Editing a nanobody against a DNA-binding protein from Agathobacter rectalis

The target, a DNA-binding protein from Agathobacter rectalis or possibly one domain of it: MHICLKRKVKVFIMGIIENNTVLNVMPVGFDNRLSRKALIGICGLSDRQVRKAIEDIVESKQAIIINMHKGYFIPNLENKTDRDYYRLFISQEESRINKLNKKMKSYNKMSEKILSDLNE

The starting nanobody, numbered sequentially rather than by an antibody scheme: QVQLVESGGGLVQAGGSLRLSCAASGFTSPPFLMAWYRQAPGKEREWVAAILINTGSARYADSVKGRFTISRDNAKNTVYLQMNSLKPEDTAVYYCNVRNGYSIRSRYTYWGQGTQVTVSA

Predicted complex (target, then binder):
Amino acid sequence: MHICLKRKVKVFIMGIIENNTVLNVMPVGFDNRLSRKALIGICGLSDRQVRKAIEDIVESKQAIIINMHKGYFIPNLENKTDRDYYRLFISQEESRINKLNKKMKSYNKMSEKILSDLNE
Amino acid sequence: QVQLVESGGGLVQAGGSLRLSCAASGFTSPPFLMAWYRQAPGKEREWVAAILINTGSARYADSVKGRFTISRDNAKNTVYLQMNSLKPEDTAVYYCNVRNGYSIRSRYTYWGQGTQVTVSA
Repeated sequence: MHICLKRKVKVFIMGIIENNTVLNVMPVGFDNRLSRKALIGICGLSDRQVRKAIEDIVESKQAIIINMHKGYFIPNLENKTDRDYYRLFISQEESRINKLNKKMKSYNKMSEKILSDLNE
Repeated sequence: QVQLVESGGGLVQAGGSLRLSCAASGFTSPPFLMAWYRQAPGKEREWVAAILINTGSARYADSVKGRFTISRDNAKNTVYLQMNSLKPEDTAVYYCNVRNGYSIRSRYTYWGQGTQVTVSA
């Protein structure tokens, strides 16, 4: 019990450190965007750690971070070009969600048929 | 007004060395992150090295580890890239990148105009 609590606290603290590292390095503005490779190198974190940190930052509403044209940045919402990229990013994410929903509907229908056939 | 003045590029034979400089002036708040990038013809700009001013921590792309050294002279607000054991694949335009501040509302990023490095076989 005591050892499990120390591990949970250590994992939580490491997550905060990783998130702060990525957020501190994250540039503002499309023109300053960083490739994922650059983020990994500058932060000294793995690809998975960087992706997890970005998810955590966005989900906890610490910052808006988007990826456009092979680069990550915090959009400068006082800049029209950056607002346009943010709108485009959101639209692209919505399209991906819609495509996944269509795919899952097909899988669900096929699964129902397969399972029904097996019971016979 | 913020200015970044890059220098030290040139033509060098493979195995040779060059030292790039980026002098930064006009900052109202101190630099936080200073970095070098490069872009070869027909390729995307790639990160080369960075130094975090607060910690002095230097990071390098795998392709240059052990050959390149980034350093900073705080008194001169100048970043250096010492490039040793140069290879033809290091041929590129090298760009200085400087970011000030920690806060999202006060962080700004500045790019130099670039300096050409050409490494002949």

Every structure and binding outcome here was predicted by computer, and none was measured.

We began with p.Ala58Thr in the nanobody's CDR2, and the predicted consequence was stronger binding. Neither alanine nor threonine made steady contact with the target, so the local contacts did not explain the gain, although the binder's Arg107 now packed against target Asn24. This variant became the parent sequence, the best so far and the basis for further edits.

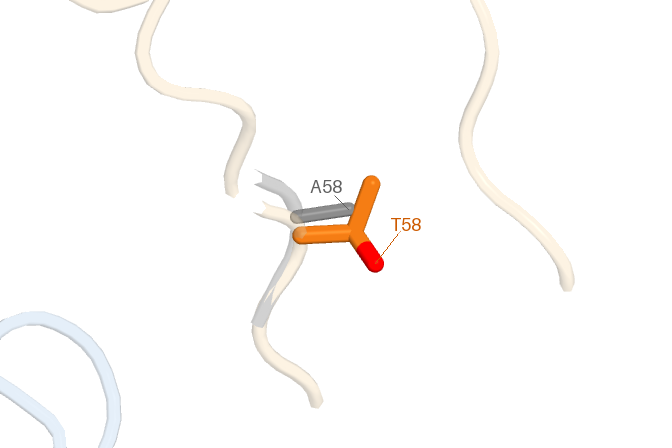
The p.Ala58Thr edit, with no target residue near enough to draw; close-ups show old side chains in gray, new ones in orange and target residues in blue. Each close-up shows one of several predicted models, with close polar atoms joined by dashes; the discussion ignores those that don't recur across predictions.

With p.Arg107Lys and p.Thr109Gly in place in CDR3, predicted binding was far weaker than for the parent sequence. Arg107 had hydrogen-bonded to the backbone of target Leu23 and Met26 while resting against Asn24 and Val28, and Thr109 had touched target Asn32. The variant could not be placed reliably on the target. Lysine lacks arginine's broad hydrogen-bonding head and glycine has no side chain to pack, so either edit could have been responsible.

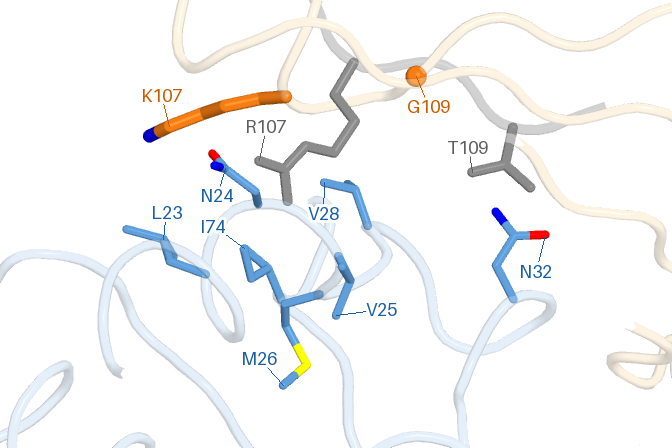
The p.Arg107Lys and p.Thr109Gly edits near target Leu23, Asn24, Met26, Val28 and Asn32.

Round three tried p.Ile104Val, and there was reason to expect much weaker binding. In CDR3, Ile104 had lain against Ile74 in a target loop; with valine, no convincing complex emerged. Valine is just one carbon smaller, which suggested that this hydrophobic contact depended on reach.

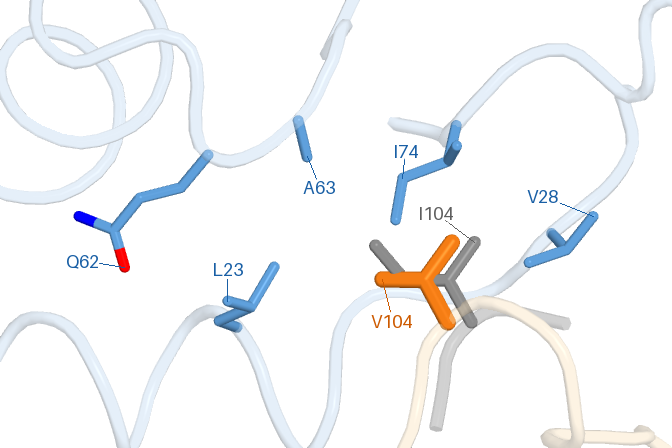
The p.Ile104Val edit with target Ile74 and its neighbours Leu23, Val28, Gln62 and Ala63.

Next came p.Tyr102His and p.Arg107Phe, both in CDR3. Put simply, this binder was predicted to stick far less tightly. Tyr102 had only grazed target Asn24, whereas Arg107 had supplied backbone hydrogen bonds that a phenyl ring cannot make. That made position 107 the likelier cause, but the edits were not separated, and the variant's placement was too uncertain to read.

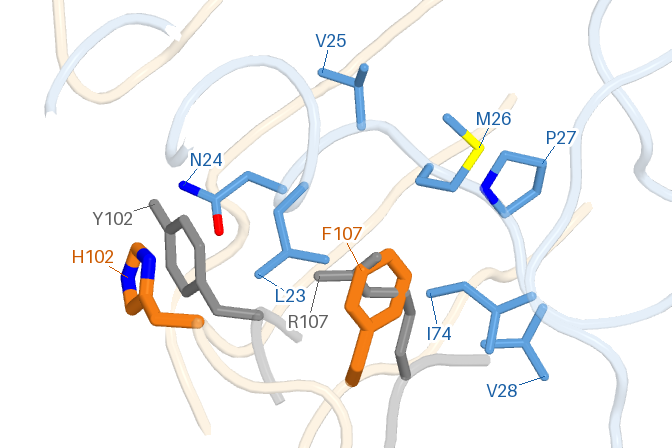
The p.Tyr102His and p.Arg107Phe edits beside target Leu23 through Val28 and Ile74.

Round five made p.Arg107Trp alone, and predicted engagement of the target waned sharply, leaving no dependable binding mode. Lysine, phenylalanine and tryptophan had now all appeared here in much poorer variants. The reasonable inference was that the backbone of target Leu23 and Met26 favored arginine's long reach and guanidinium donors.

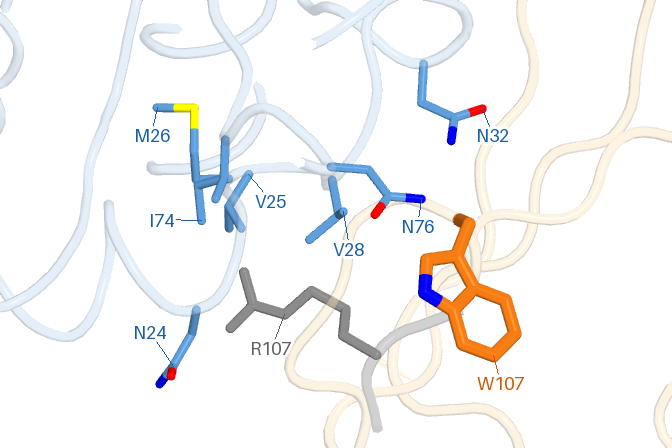
The p.Arg107Trp variant laid onto the earlier design's pose, near target Asn24, Met26, Val28 and Asn32.

For p.Ser106Asp, the computed verdict was neutral for binding. This CDR3 position had no lasting target contact before or after, which probably explained why it accepted a negative charge right beside Arg107. The parent sequence stayed as it was.

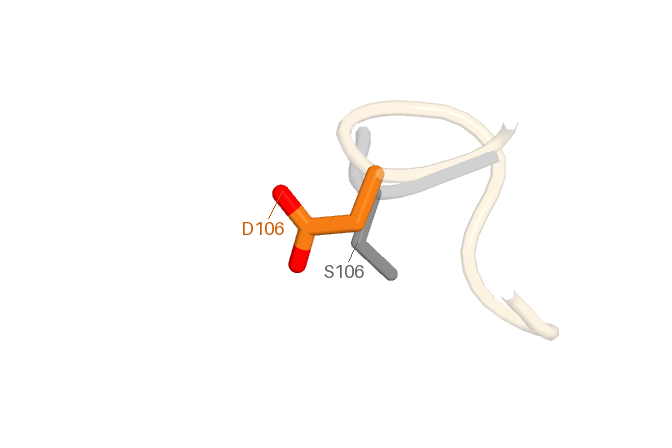
The p.Ser106Asp edit, with no target residue close enough to appear.

Round seven returned to CDR2 with p.Arg59Tyr, and the predicted consequence was greatly weakened binding. Arg59 had lain along target Gly41, Ile42 and Gly44, where a helix gives way to a loop. Tyrosine yielded no trustworthy complex, perhaps because a rigid ring could not follow that surface as a flexible chain did.

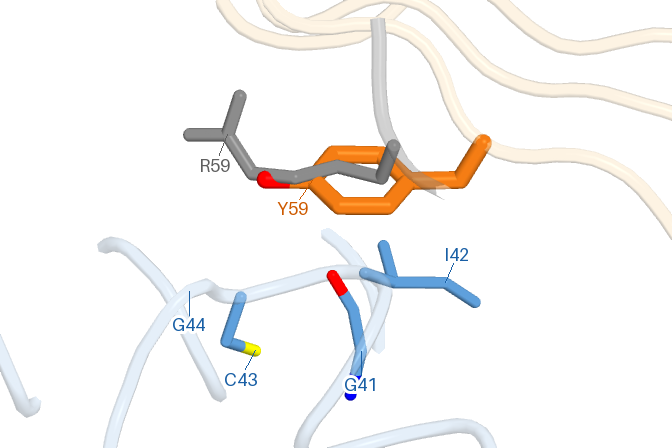
The p.Arg59Tyr edit beside target Gly41, Ile42, Cys43 and Gly44.

With p.Phe32Asp in CDR1 and p.Arg99Ile in CDR3, modelled binding was weaker than for the parent sequence. Aspartate gave up the contact that Phe32 had made with target Asn24. Isoleucine traded Arg99's hydrogen bond to the Asn24 backbone for packing against target Val25 and Pro27, while the binder's Ile104 picked up target Ala63. With contacts both lost and gained, neither edit could be judged alone.

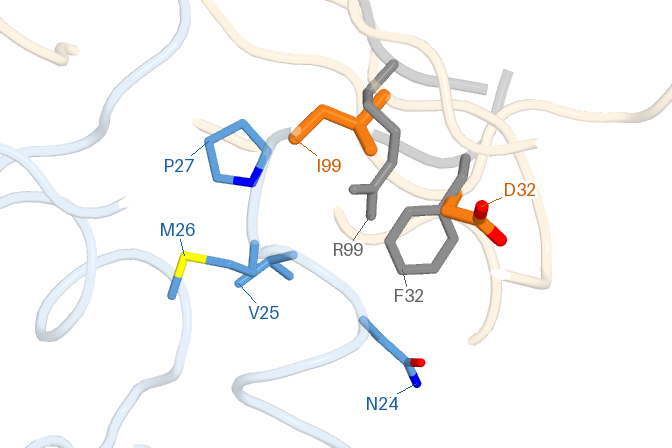
The p.Phe32Asp and p.Arg99Ile edits near target Asn24, Val25, Met26 and Pro27.

Round nine combined p.Arg59Tyr with p.Arg99Gln, and there was reason to expect far weaker binding. Arg59's packing near target Ile42 and Arg99's bond to target Asn24 were both at stake, and no reliable arrangement was found. Since the tyrosine had done similar damage alone, we learned little about the glutamine.

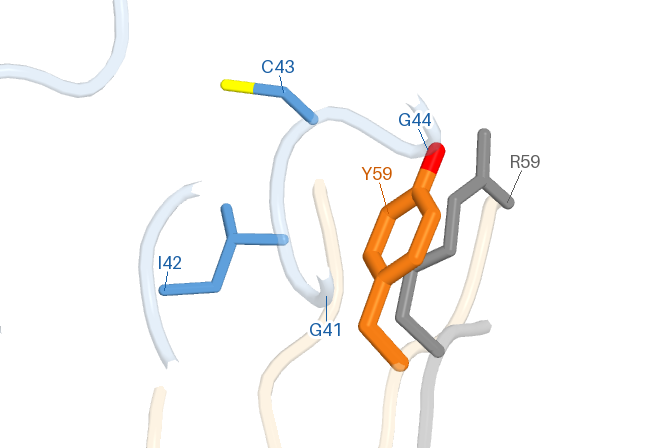
The p.Arg59Tyr edit from this pair, shown with target Gly41 through Gly44.

Then came p.Phe32Met and p.Leu33Gly in CDR1. Put simply, the nanobody was expected to hold on much less tightly. Phe32 had rested on target Asn24 and Leu33 on target Ile42, but the variant's position was unresolved. Losing the ring, losing the leucine side chain or loosening the loop with glycine could each have contributed.

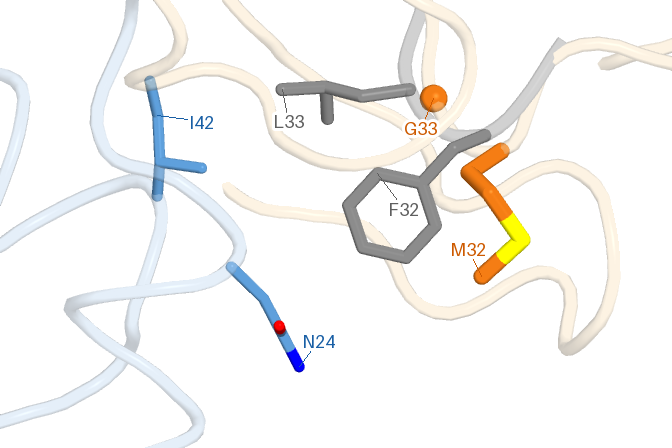
The p.Phe32Met and p.Leu33Gly variant laid onto the earlier design's pose, with target Asn24 and Ile42.

In round eleven, the edit was p.Arg99Lys, and modelled engagement fell steeply. No credible complex remained to show whether lysine could keep arginine's hydrogen bond to the backbone of target Asn24. Preserving the positive charge was evidently not enough.

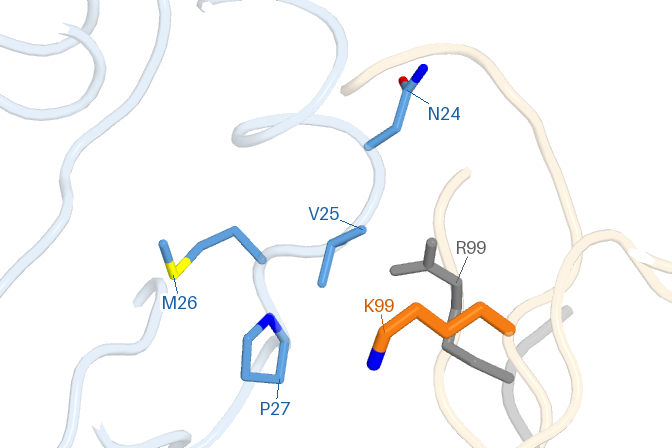
The p.Arg99Lys edit beside target Asn24, Val25, Met26 and Pro27.

For p.Arg99Met, the computed verdict was strongly stabilizing for binding. Methionine gave up the Asn24 hydrogen bond and packed against target Val25. Elsewhere on the binder, Arg59 gained a hydrogen bond to the backbone of target Ile42, and Ala50 lost touch with that residue. I would infer that the site preferred a nonpolar chain, with arginine partly offsetting its charge through a bond that lysine perhaps could not make. The earlier isoleucine may have been masked by its companion edit. This variant became the parent sequence.

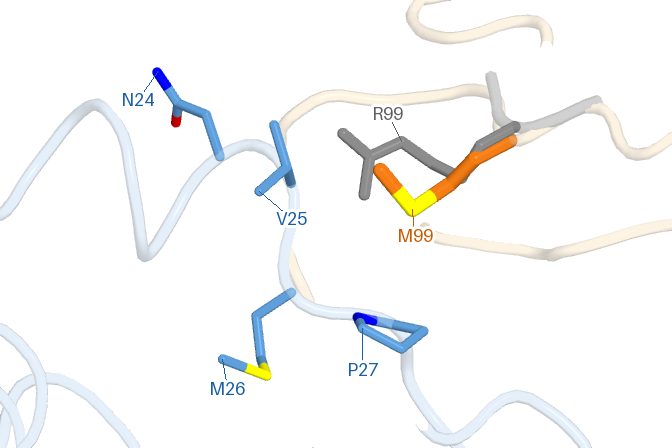
The p.Arg99Met edit beside target Asn24, Val25, Met26 and Pro27.

Round thirteen tried p.Met99Leu, and the predicted consequence was essentially preserved binding. Leucine met target Val25 just as methionine had, suggesting that hydrophobic character mattered more than the sulfur. Methionine stayed.

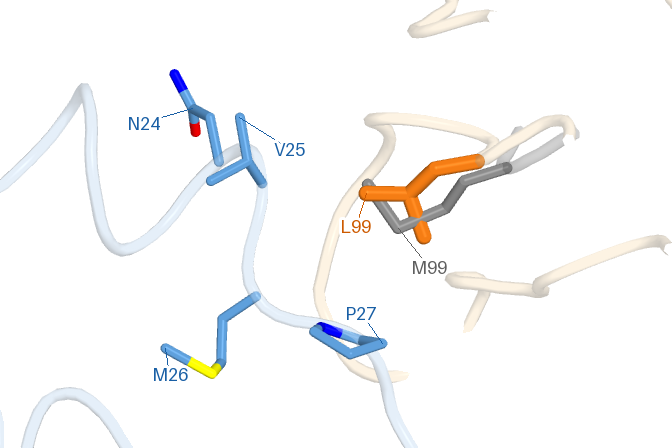
The p.Met99Leu edit beside target Asn24, Val25, Met26 and Pro27.

With p.Leu52Phe in CDR2 and p.Thr109Ser in CDR3, predicted binding was stronger than for the parent sequence. Leu52 had merely brushed target Val25 and Ile42, whereas the larger phenylalanine packed against both. Serine kept threonine's contact with target Asn32. Meanwhile, the binder's Leu33 shifted from Ile42 to Val25, Met99 reached target Pro27, and Arg59 let go of target Gly44. Better filling of a hydrophobic gap was a plausible explanation, although neither edit was tested alone. Both were carried forward.

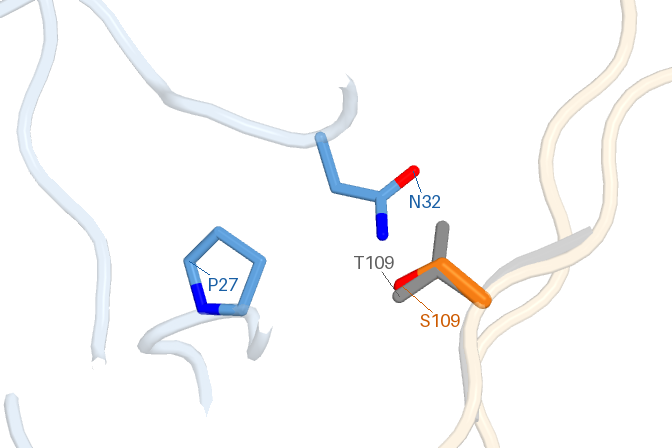
The p.Thr109Ser edit from this pair, with target Pro27 and Asn32.

Round fifteen paired the reversal p.Phe52Leu with p.Asn100Asp, and there was reason to expect weaker binding. Leucine again scarcely reached target Val25 and Ile42, and position 100 in CDR3 had no steady contact in either form. The binder's Phe32 lost target Asn24, while Ile104 gained target Leu23. This fitted a benefit from the ring at 52, but the added charge could also have mattered.

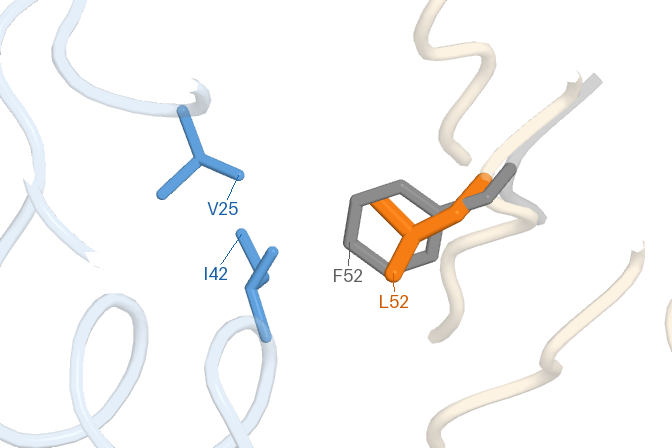
The p.Phe52Leu edit from this pair, with target Val25 and Ile42.

We then had p.Phe32Tyr, which, put simply, was predicted to leave the binder sticking about as before. Both rings lay against target Asn24, so the hydroxyl appeared to add little, and the binder's Met99 lost its contact with target Pro27. The edit was not kept.

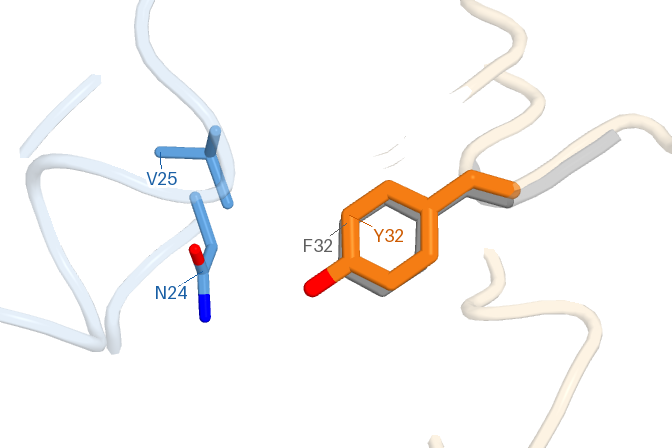
The p.Phe32Tyr edit near target Asn24 and Val25.

The best design overall came from round fourteen and carried p.Leu52Phe, p.Ala58Thr, p.Arg99Met and p.Thr109Ser. Its interface was modelled with confidence, and its predicted binding was far stronger than at the start.

Its sequence: QVQLVESGGGLVQAGGSLRLSCAASGFTSPPFLMAWYRQAPGKEREWVAAIFINTGSTRYADSVKGRFTISRDNAKNTVYLQMNSLKPEDTAVYYCNVMNGYSIRSRYSYWGQGTQVTVSA

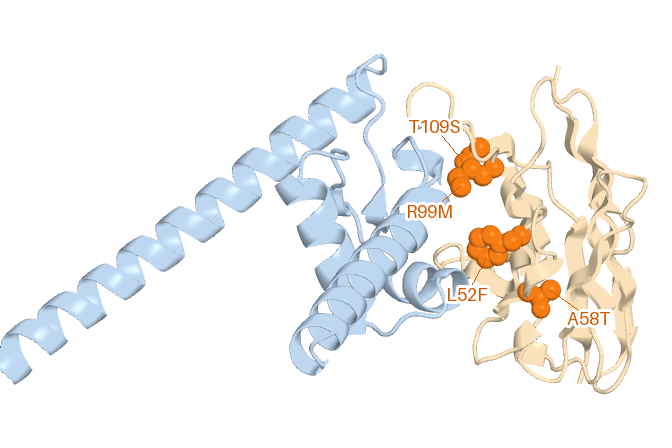
The whole final complex, with the target pale blue, the binder pale orange and side chains that differ from the start as orange spheres.

So what did this target want? The predictions favored nonpolar cover for target Val25, Pro27 and Ile42, with methionine or leucine at binder position 99, leucine at 33 and, less certainly, phenylalanine at 52. They favored arginine at 107 for the backbone of Leu23 and Met26, arginine at 59 for Gly41 and Ile42, and isoleucine at 104 for Ile74. Either phenylalanine or tyrosine at 32 suited target Asn24, and serine or threonine at 109 met target Asn32.

The binder's framework also contributed, though it was never edited: Tyr37 met target Leu34, Trp47 covered Ala38, Gly41 and Ile42, Arg45 hydrogen-bonded to the Asp31 backbone, and Trp111 to Asn32. The predictions argued against replacing Arg107, putting tyrosine at 59, shortening Ile104 or leaving a positive charge at 99, where lysine fared especially poorly.